# An antibody Fv against a SleB domain cell wall hydrolase

The target was a bacterial cell wall hydrolase SleB domain-containing protein.

Target sequence: MTINYKSAPDIAARTAWGEARGEGAPGMQAVLNVVANRAAQPCWWGRSILSVCLKAEQFSCWNENDPNREKLLAVTEADPEFVTASSLAESLVAGTLADITGGADHYYSAFIAAPGWTIGRKPTAHIGHQLFYRLGPYGRALEASA

Starting Fv: VH: QVQLQESGPGLVKPSETLSLTCTVSGFSVDNYYWHWVRQAPGKGLEWLGVIMLGGKTVYNTPFTSRLTISVDTSKNQFSLKLSSVTAADTAVYYCARDAGSGFDHWGQGTLVTVSS VL: EIVLTQSPDFQSVTPKEKVTITCRASQSVDDYLHWYQQKPDQSPKLLIKHASTLQSGIPSRFSGSGSGTDFTLTINSLEAEDAATYYCQQSYKGPMTFGQGTKLEIK

The site had two sides. On one, VH loops covered target residues Ala20 to Glu23, along with Asn68, Lys71, Asp79 and Glu81. On the other, both chains surrounded the target's Phe111 and reached the stretch from His126 to His129.

Binder residues carry a VH or VL prefix, and unprefixed residues belong to the target. Numbering is sequential along each chain and follows no antibody scheme. Each trial made a swap in the template, the best design up to that point. All structures and binding effects were computed, and none was tested experimentally.

## CDR-L3, CDR-H2 and the target histidines

Trial 1 assessed VL Tyr92→Ser in CDR-L3, where the tyrosine rested against His126. The variant was predicted to underperform the template and was dropped. Serine only grazed Ala110 and His126, and VL Tyr32 lost its hydrogen bond to the Gly128 backbone. The small side chain probably could not replace the surface that the ring had offered His126.

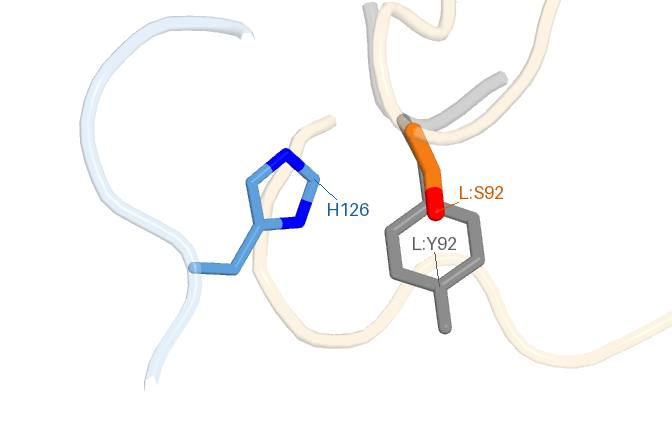
VL Tyr92→Ser beside His126, with the old side chain in gray, the new one in orange and the target in blue. In every panel, a dashed line is a polar contact in that particular model; the discussion ignores those that don't recur across predictions.

Trial 2 made VH Leu53→Phe in CDR-H2, where leucine lay across Ala20, Arg21 and Gly22. With this swap the complex was expected to be more stable, and the variant became the template. Phenylalanine kept those contacts and added Glu19, suggesting that a broad, flat ring covered this stretch better than a branched chain.

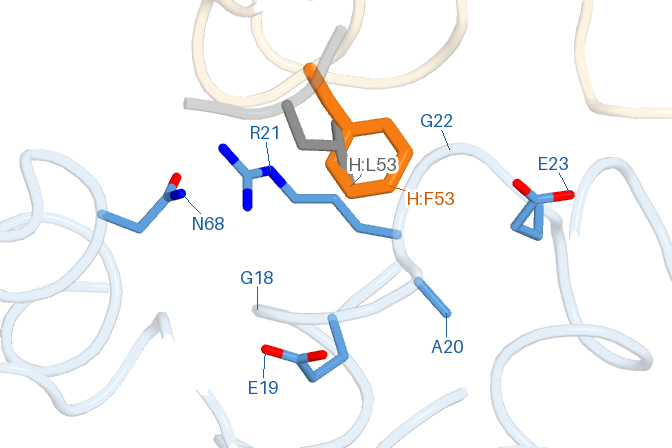
VH Leu53→Phe with target residues Gly18 to Glu23 and Asn68.

Trial 3 introduced VL Ser91→Phe in CDR-L3, replacing a serine that only brushed His126 and His129. Predicted affinity turned out higher, and the swap was carried forward. The ring settled against His129, and this packing apparently outweighed the loss of the hydrogen bond from VL Tyr32 to the Gly128 backbone.

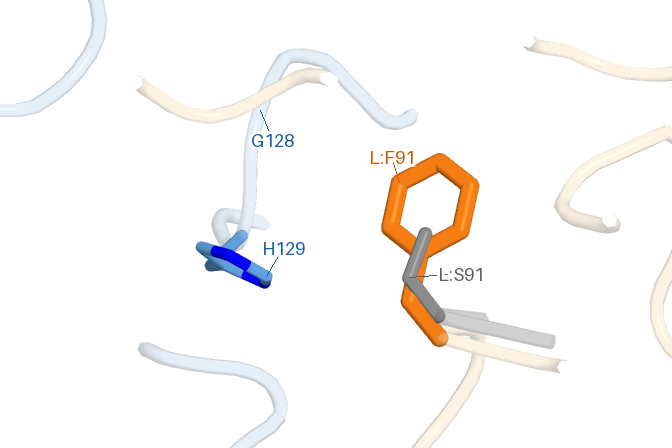
VL Ser91→Phe beside Gly128 and His129.

Trial 4 tested VH Asp98→Asn in CDR-H3, where aspartate lay against His129 and hydrogen-bonded to it. Grafting this swap onto the template greatly loosened its modelled grip, and it was discarded. Asparagine lost the hydrogen bond and made only faint contact with Gly22 and His129. Since the two side chains are similar in size, the likely cause was removal of the charged carboxylate, a stronger hydrogen bond acceptor than an amide.

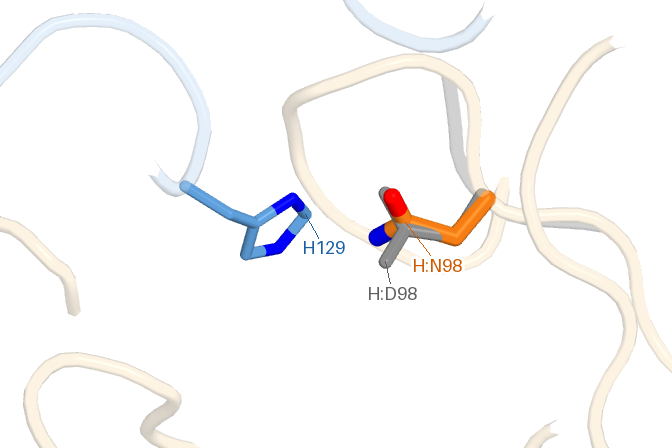
VH Asp98→Asn beside His129.

## CDR-H1 and the two CDR3 loops

Trial 5 made VH Asp30→Leu in CDR-H1. The aspartate leaned on Lys71 and formed a salt bridge with it, while its backbone hydrogen-bonded to Arg21. The variant was predicted to bind about as tightly as the template, which was kept. Leucine preserved the backbone bond and nestled against Trp17 and Lys71, so nonpolar contact may have compensated for the missing salt bridge.

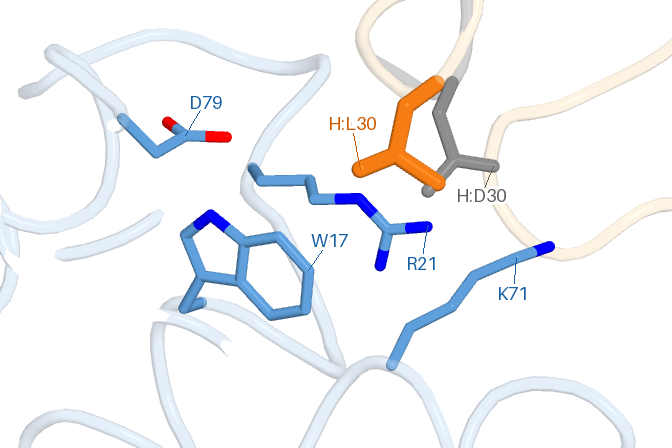
VH Asp30→Leu among Trp17, Arg21, Lys71 and Asp79.

Trial 6 tried VH Ala99→Gly in CDR-H3, where alanine skimmed Gly22, Glu23 and Gly24. The computed result was essentially no change in binding, and the template stood. Glycine touched the same residues just as lightly, implying that the methyl group had contributed little.

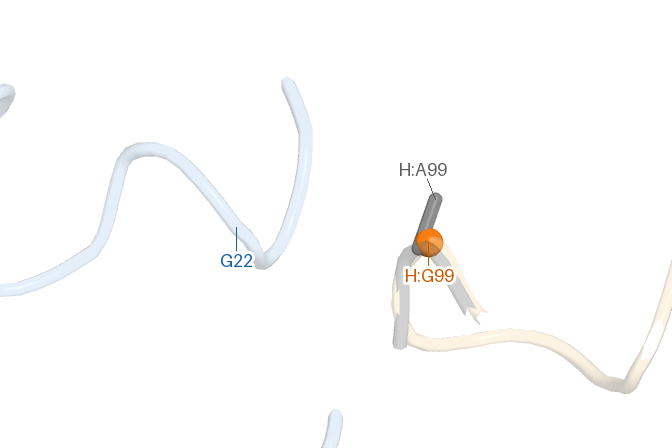
VH Ala99→Gly beside Gly22.

Trial 7 assessed VL Phe91→Val, replacing the ring that sat against His129. The variant underperformed the template in the predictions, so phenylalanine stayed. Valine lost the His129 contact and scarcely reached His126. With serine also inferior here, the position seemed to need the reach or flat face of a ring, beyond simple hydrophobicity.

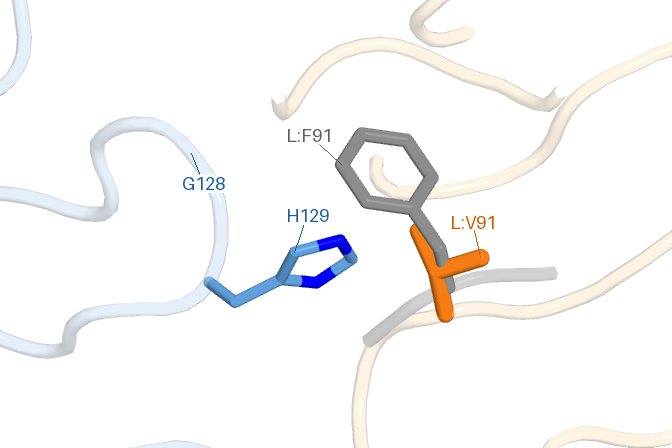
VL Phe91→Val beside Gly128 and His129.

Trial 8 made VH Ala99→Tyr, at the alanine lying loosely over Gly22 to Gly24. The complex was predicted to be more stable, and this variant became the template. Tyrosine fitted against Gly22, Glu23, Gly24 and Glu81, and hydrogen-bonded to Glu81. VH Asn31 and VH Gly100 gained backbone-to-backbone hydrogen bonds with Gly22, and VH Asn31 also met Glu81, although VH Tyr32 lost its packing with Gly22. The ring probably filled space that alanine and glycine had left open, and helped seat the neighbouring backbone.

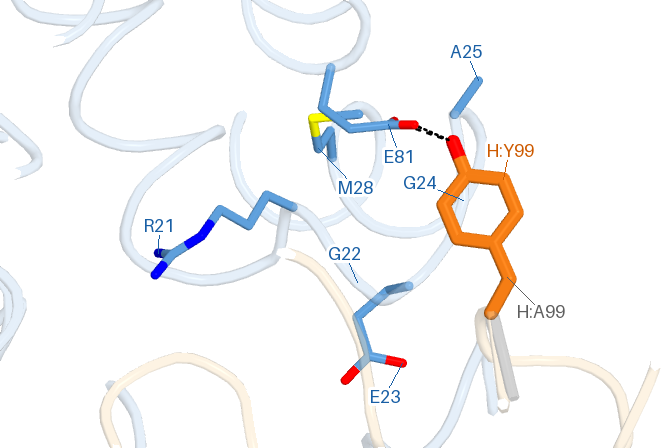
VH Ala99→Tyr with target residues Arg21 to Ala25, Met28 and Glu81.

## The flanks at His126 and Arg21

Trial 9 tested VL Tyr32→Leu in CDR-L1, where tyrosine touched His126 and hydrogen-bonded to its backbone. Computed affinity turned out about the same, and the swap was not kept. Leucine still lay against His126 without the hydrogen bond, and the backbone bond between VL Gly94 and Ala110 also disappeared. Neither bond appeared essential.

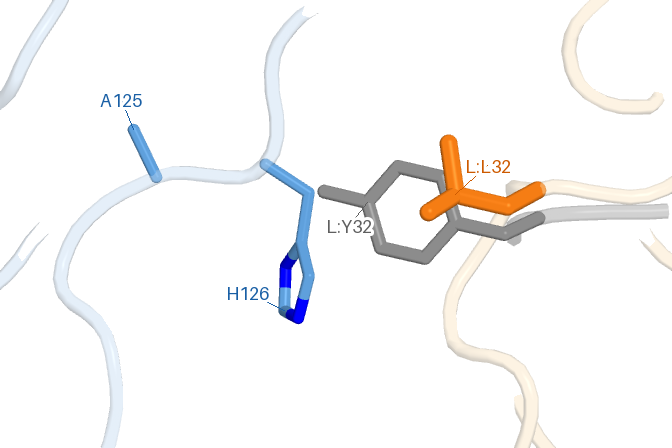
VL Tyr32→Leu beside Ala125 and His126.

Trial 10 introduced VH Asp30→Pro, at the aspartate that paired with Lys71 and bonded to Arg21 through its backbone. The swap left the modelled grip about unchanged, and the template was retained. Proline kept the backbone bond and rested on Lys71 without a salt bridge. Nearby, VH Phe53 gained contact with Glu23 while VH Asn31 lost it with Glu81, changes that may have roughly cancelled.

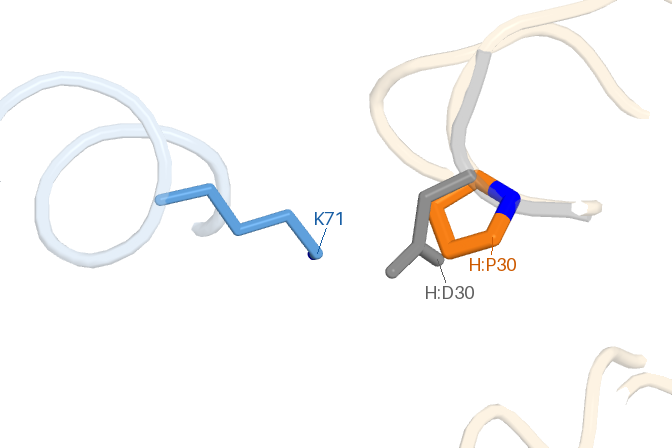
VH Asp30→Pro beside Lys71.

Trial 11 made VH Gly54→Asp in CDR-H2, where the template's glycine had only glancing contact with Arg21, Pro67 and Asn68. The variant was expected to bind about as tightly as the template and was set aside. Its backbone hydrogen-bonded to Asn68 at the swapped position and to Arg21 at VH Phe53. The contacts did not explain why these additions brought no gain.

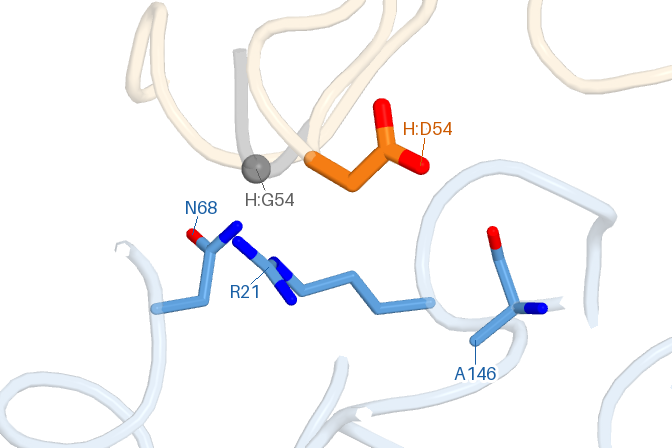
VH Gly54→Asp with Arg21, Asn68 and Ala146.

Trial 12 tried VH Asn31→Asp in CDR-H1. Asparagine hydrogen-bonded to Arg21 and Asp79, lay against Arg21 and Glu81, and shared a backbone bond with Gly22. The predicted result was no real change in binding, so asparagine stayed. Aspartate kept the packing and backbone bond and formed a salt bridge with Arg21, but sat close to the negatively charged Asp79. Attraction and repulsion plausibly offset each other.

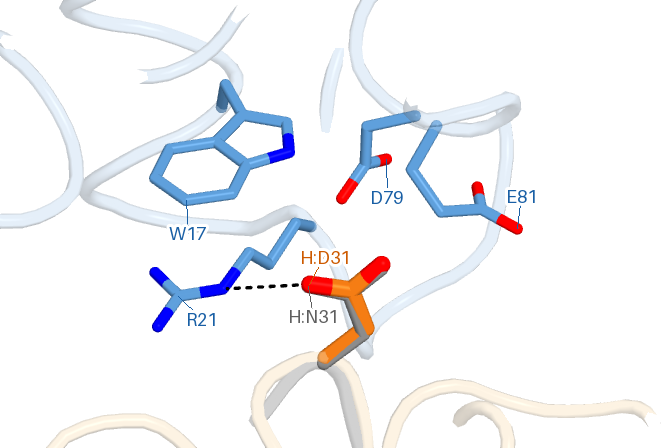
VH Asn31→Asp among Trp17, Arg21, Asp79 and Glu81.

## Around Phe111 and the rim of the site

Trial 13 assessed VL Met96→Phe in CDR-L3, where methionine pressed against Phe111. The variant was predicted to perform like the template and was not adopted. Phenylalanine also met Phe111, while the bond between VL Gly94 and Ala110 was lost. Either hydrophobic side chain seemed adequate here.

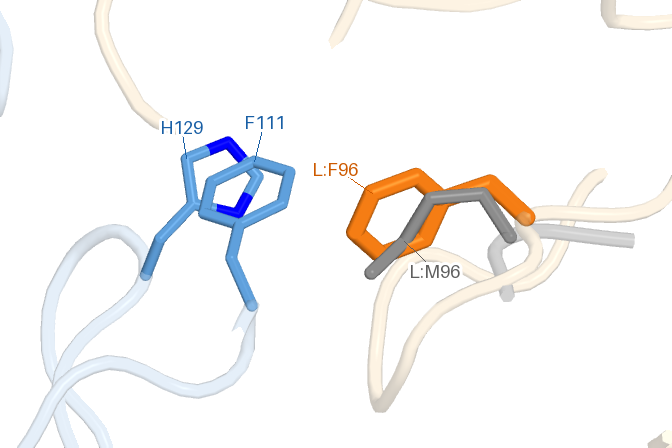
VL Met96→Phe beside Phe111 and His129.

Trial 14 made VH Asp30→Glu, lengthening the acid that formed the salt bridge with Lys71. The modelled complex was about as stable as before, and the template stood. Glutamate kept the backbone bond to Arg21 and touched Lys71 without a salt bridge. Together with leucine and proline, it suggested that this charge pair was dispensable.

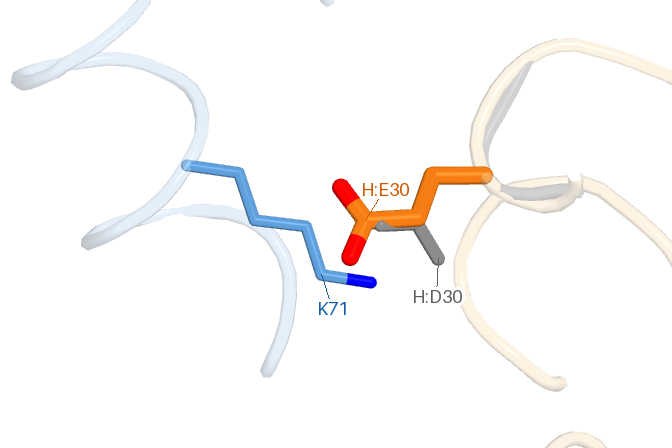
VH Asp30→Glu beside Lys71.

Trial 15 tested VH Met52→Ala in CDR-H2, at another methionine bordering Phe111. Predicted affinity turned out essentially unchanged, and methionine was retained. Alanine had no persistent contact with the target, and VL Gly94 again lost its bond to Ala110. The other side chains around Phe111 may have been enough to hold it.

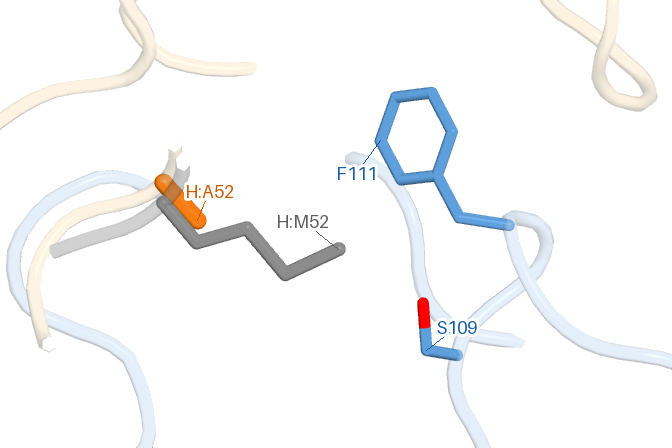
VH Met52→Ala beside Ser109 and Phe111.

Trial 16 introduced VL Tyr32→Asn, at the tyrosine that leaned on His126 and bonded to its backbone. Grafting it onto the template left the predicted grip much the same, and it was not carried forward. Asparagine both touched and hydrogen-bonded to His126, while the VL Gly94 bond to Ala110 was lost. As with leucine, a smaller side chain that still reached His126 seemed sufficient.

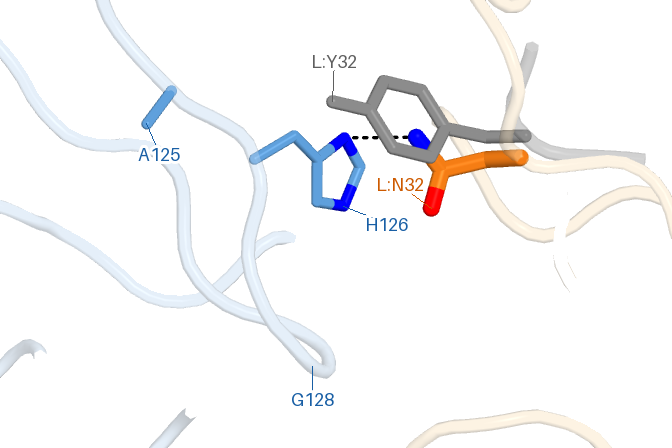
VL Tyr32→Asn with Ala125, His126 and Gly128.

Trial 17 made VL Lys93→Trp in CDR-L3, where lysine only grazed Ala110. The variant was computed to bind about as tightly as the template, which was kept. Tryptophan reached Leu131, but the VL Gly94 bond to Ala110 was absent. Since other variants had lost that bond without penalty, the new contact probably added little.

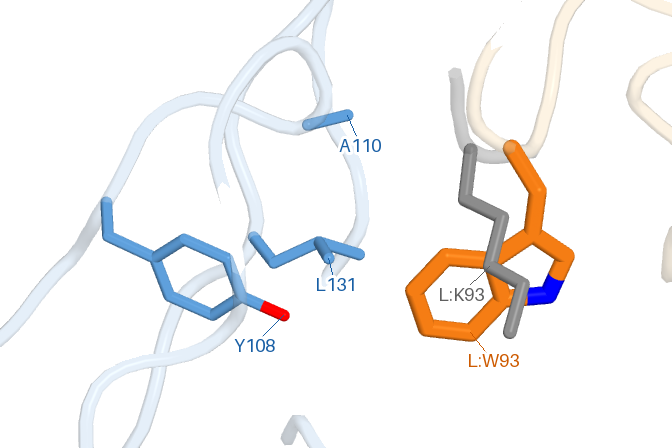
VL Lys93→Trp among Tyr108, Ala110 and Leu131.

## The whole interface

The best design was the template from trial 8, carrying VH Leu53→Phe, VL Ser91→Phe and VH Ala99→Tyr. It was predicted to bind far better than the starting Fv, and its interface was modelled with confidence.

Final Fv: VH: QVQLQESGPGLVKPSETLSLTCTVSGFSVDNYYWHWVRQAPGKGLEWLGVIMFGGKTVYNTPFTSRLTISVDTSKNQFSLKLSSVTAADTAVYYCARDYGSGFDHWGQGTLVTVSS VL: EIVLTQSPDFQSVTPKEKVTITCRASQSVDDYLHWYQQKPDQSPKLLIKHASTLQSGIPSRFSGSGSGTDFTLTINSLEAEDAATYYCQQFYKGPMTFGQGTKLEIK

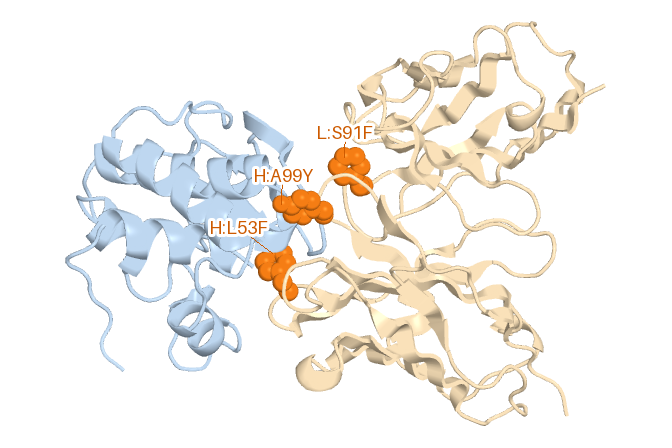
The final complex, with the target in pale blue, the binder in pale orange and the side chains that differ from the start as orange spheres.

The predictions favored aromatic rings over the target's Glu19 to Gly24 stretch: phenylalanine at VH 53, and tyrosine at VH 99, where it also bonded to Glu81. At the histidines, they favored the carboxylate of VH Asp98 and the ring of VL Phe91 against His129, with VL Tyr92 against His126. Phe111 sat among VH Tyr33, VH His35, VH Trp47, VH Val50, VH Met52, VH Val58 and VL Met96. Only the methionines in this largely nonpolar pocket were varied, and each tolerated its swap.

The changes to avoid, by these predictions, were replacing the VH Asp98 acid with an amide, above all, and putting small side chains at VL 91 or VL 92. The swaps tried at VH 30, VH 31, VH 54, VL 32 and VL 93 made little predicted difference, even when they added a salt bridge, a hydrogen bond or a large ring.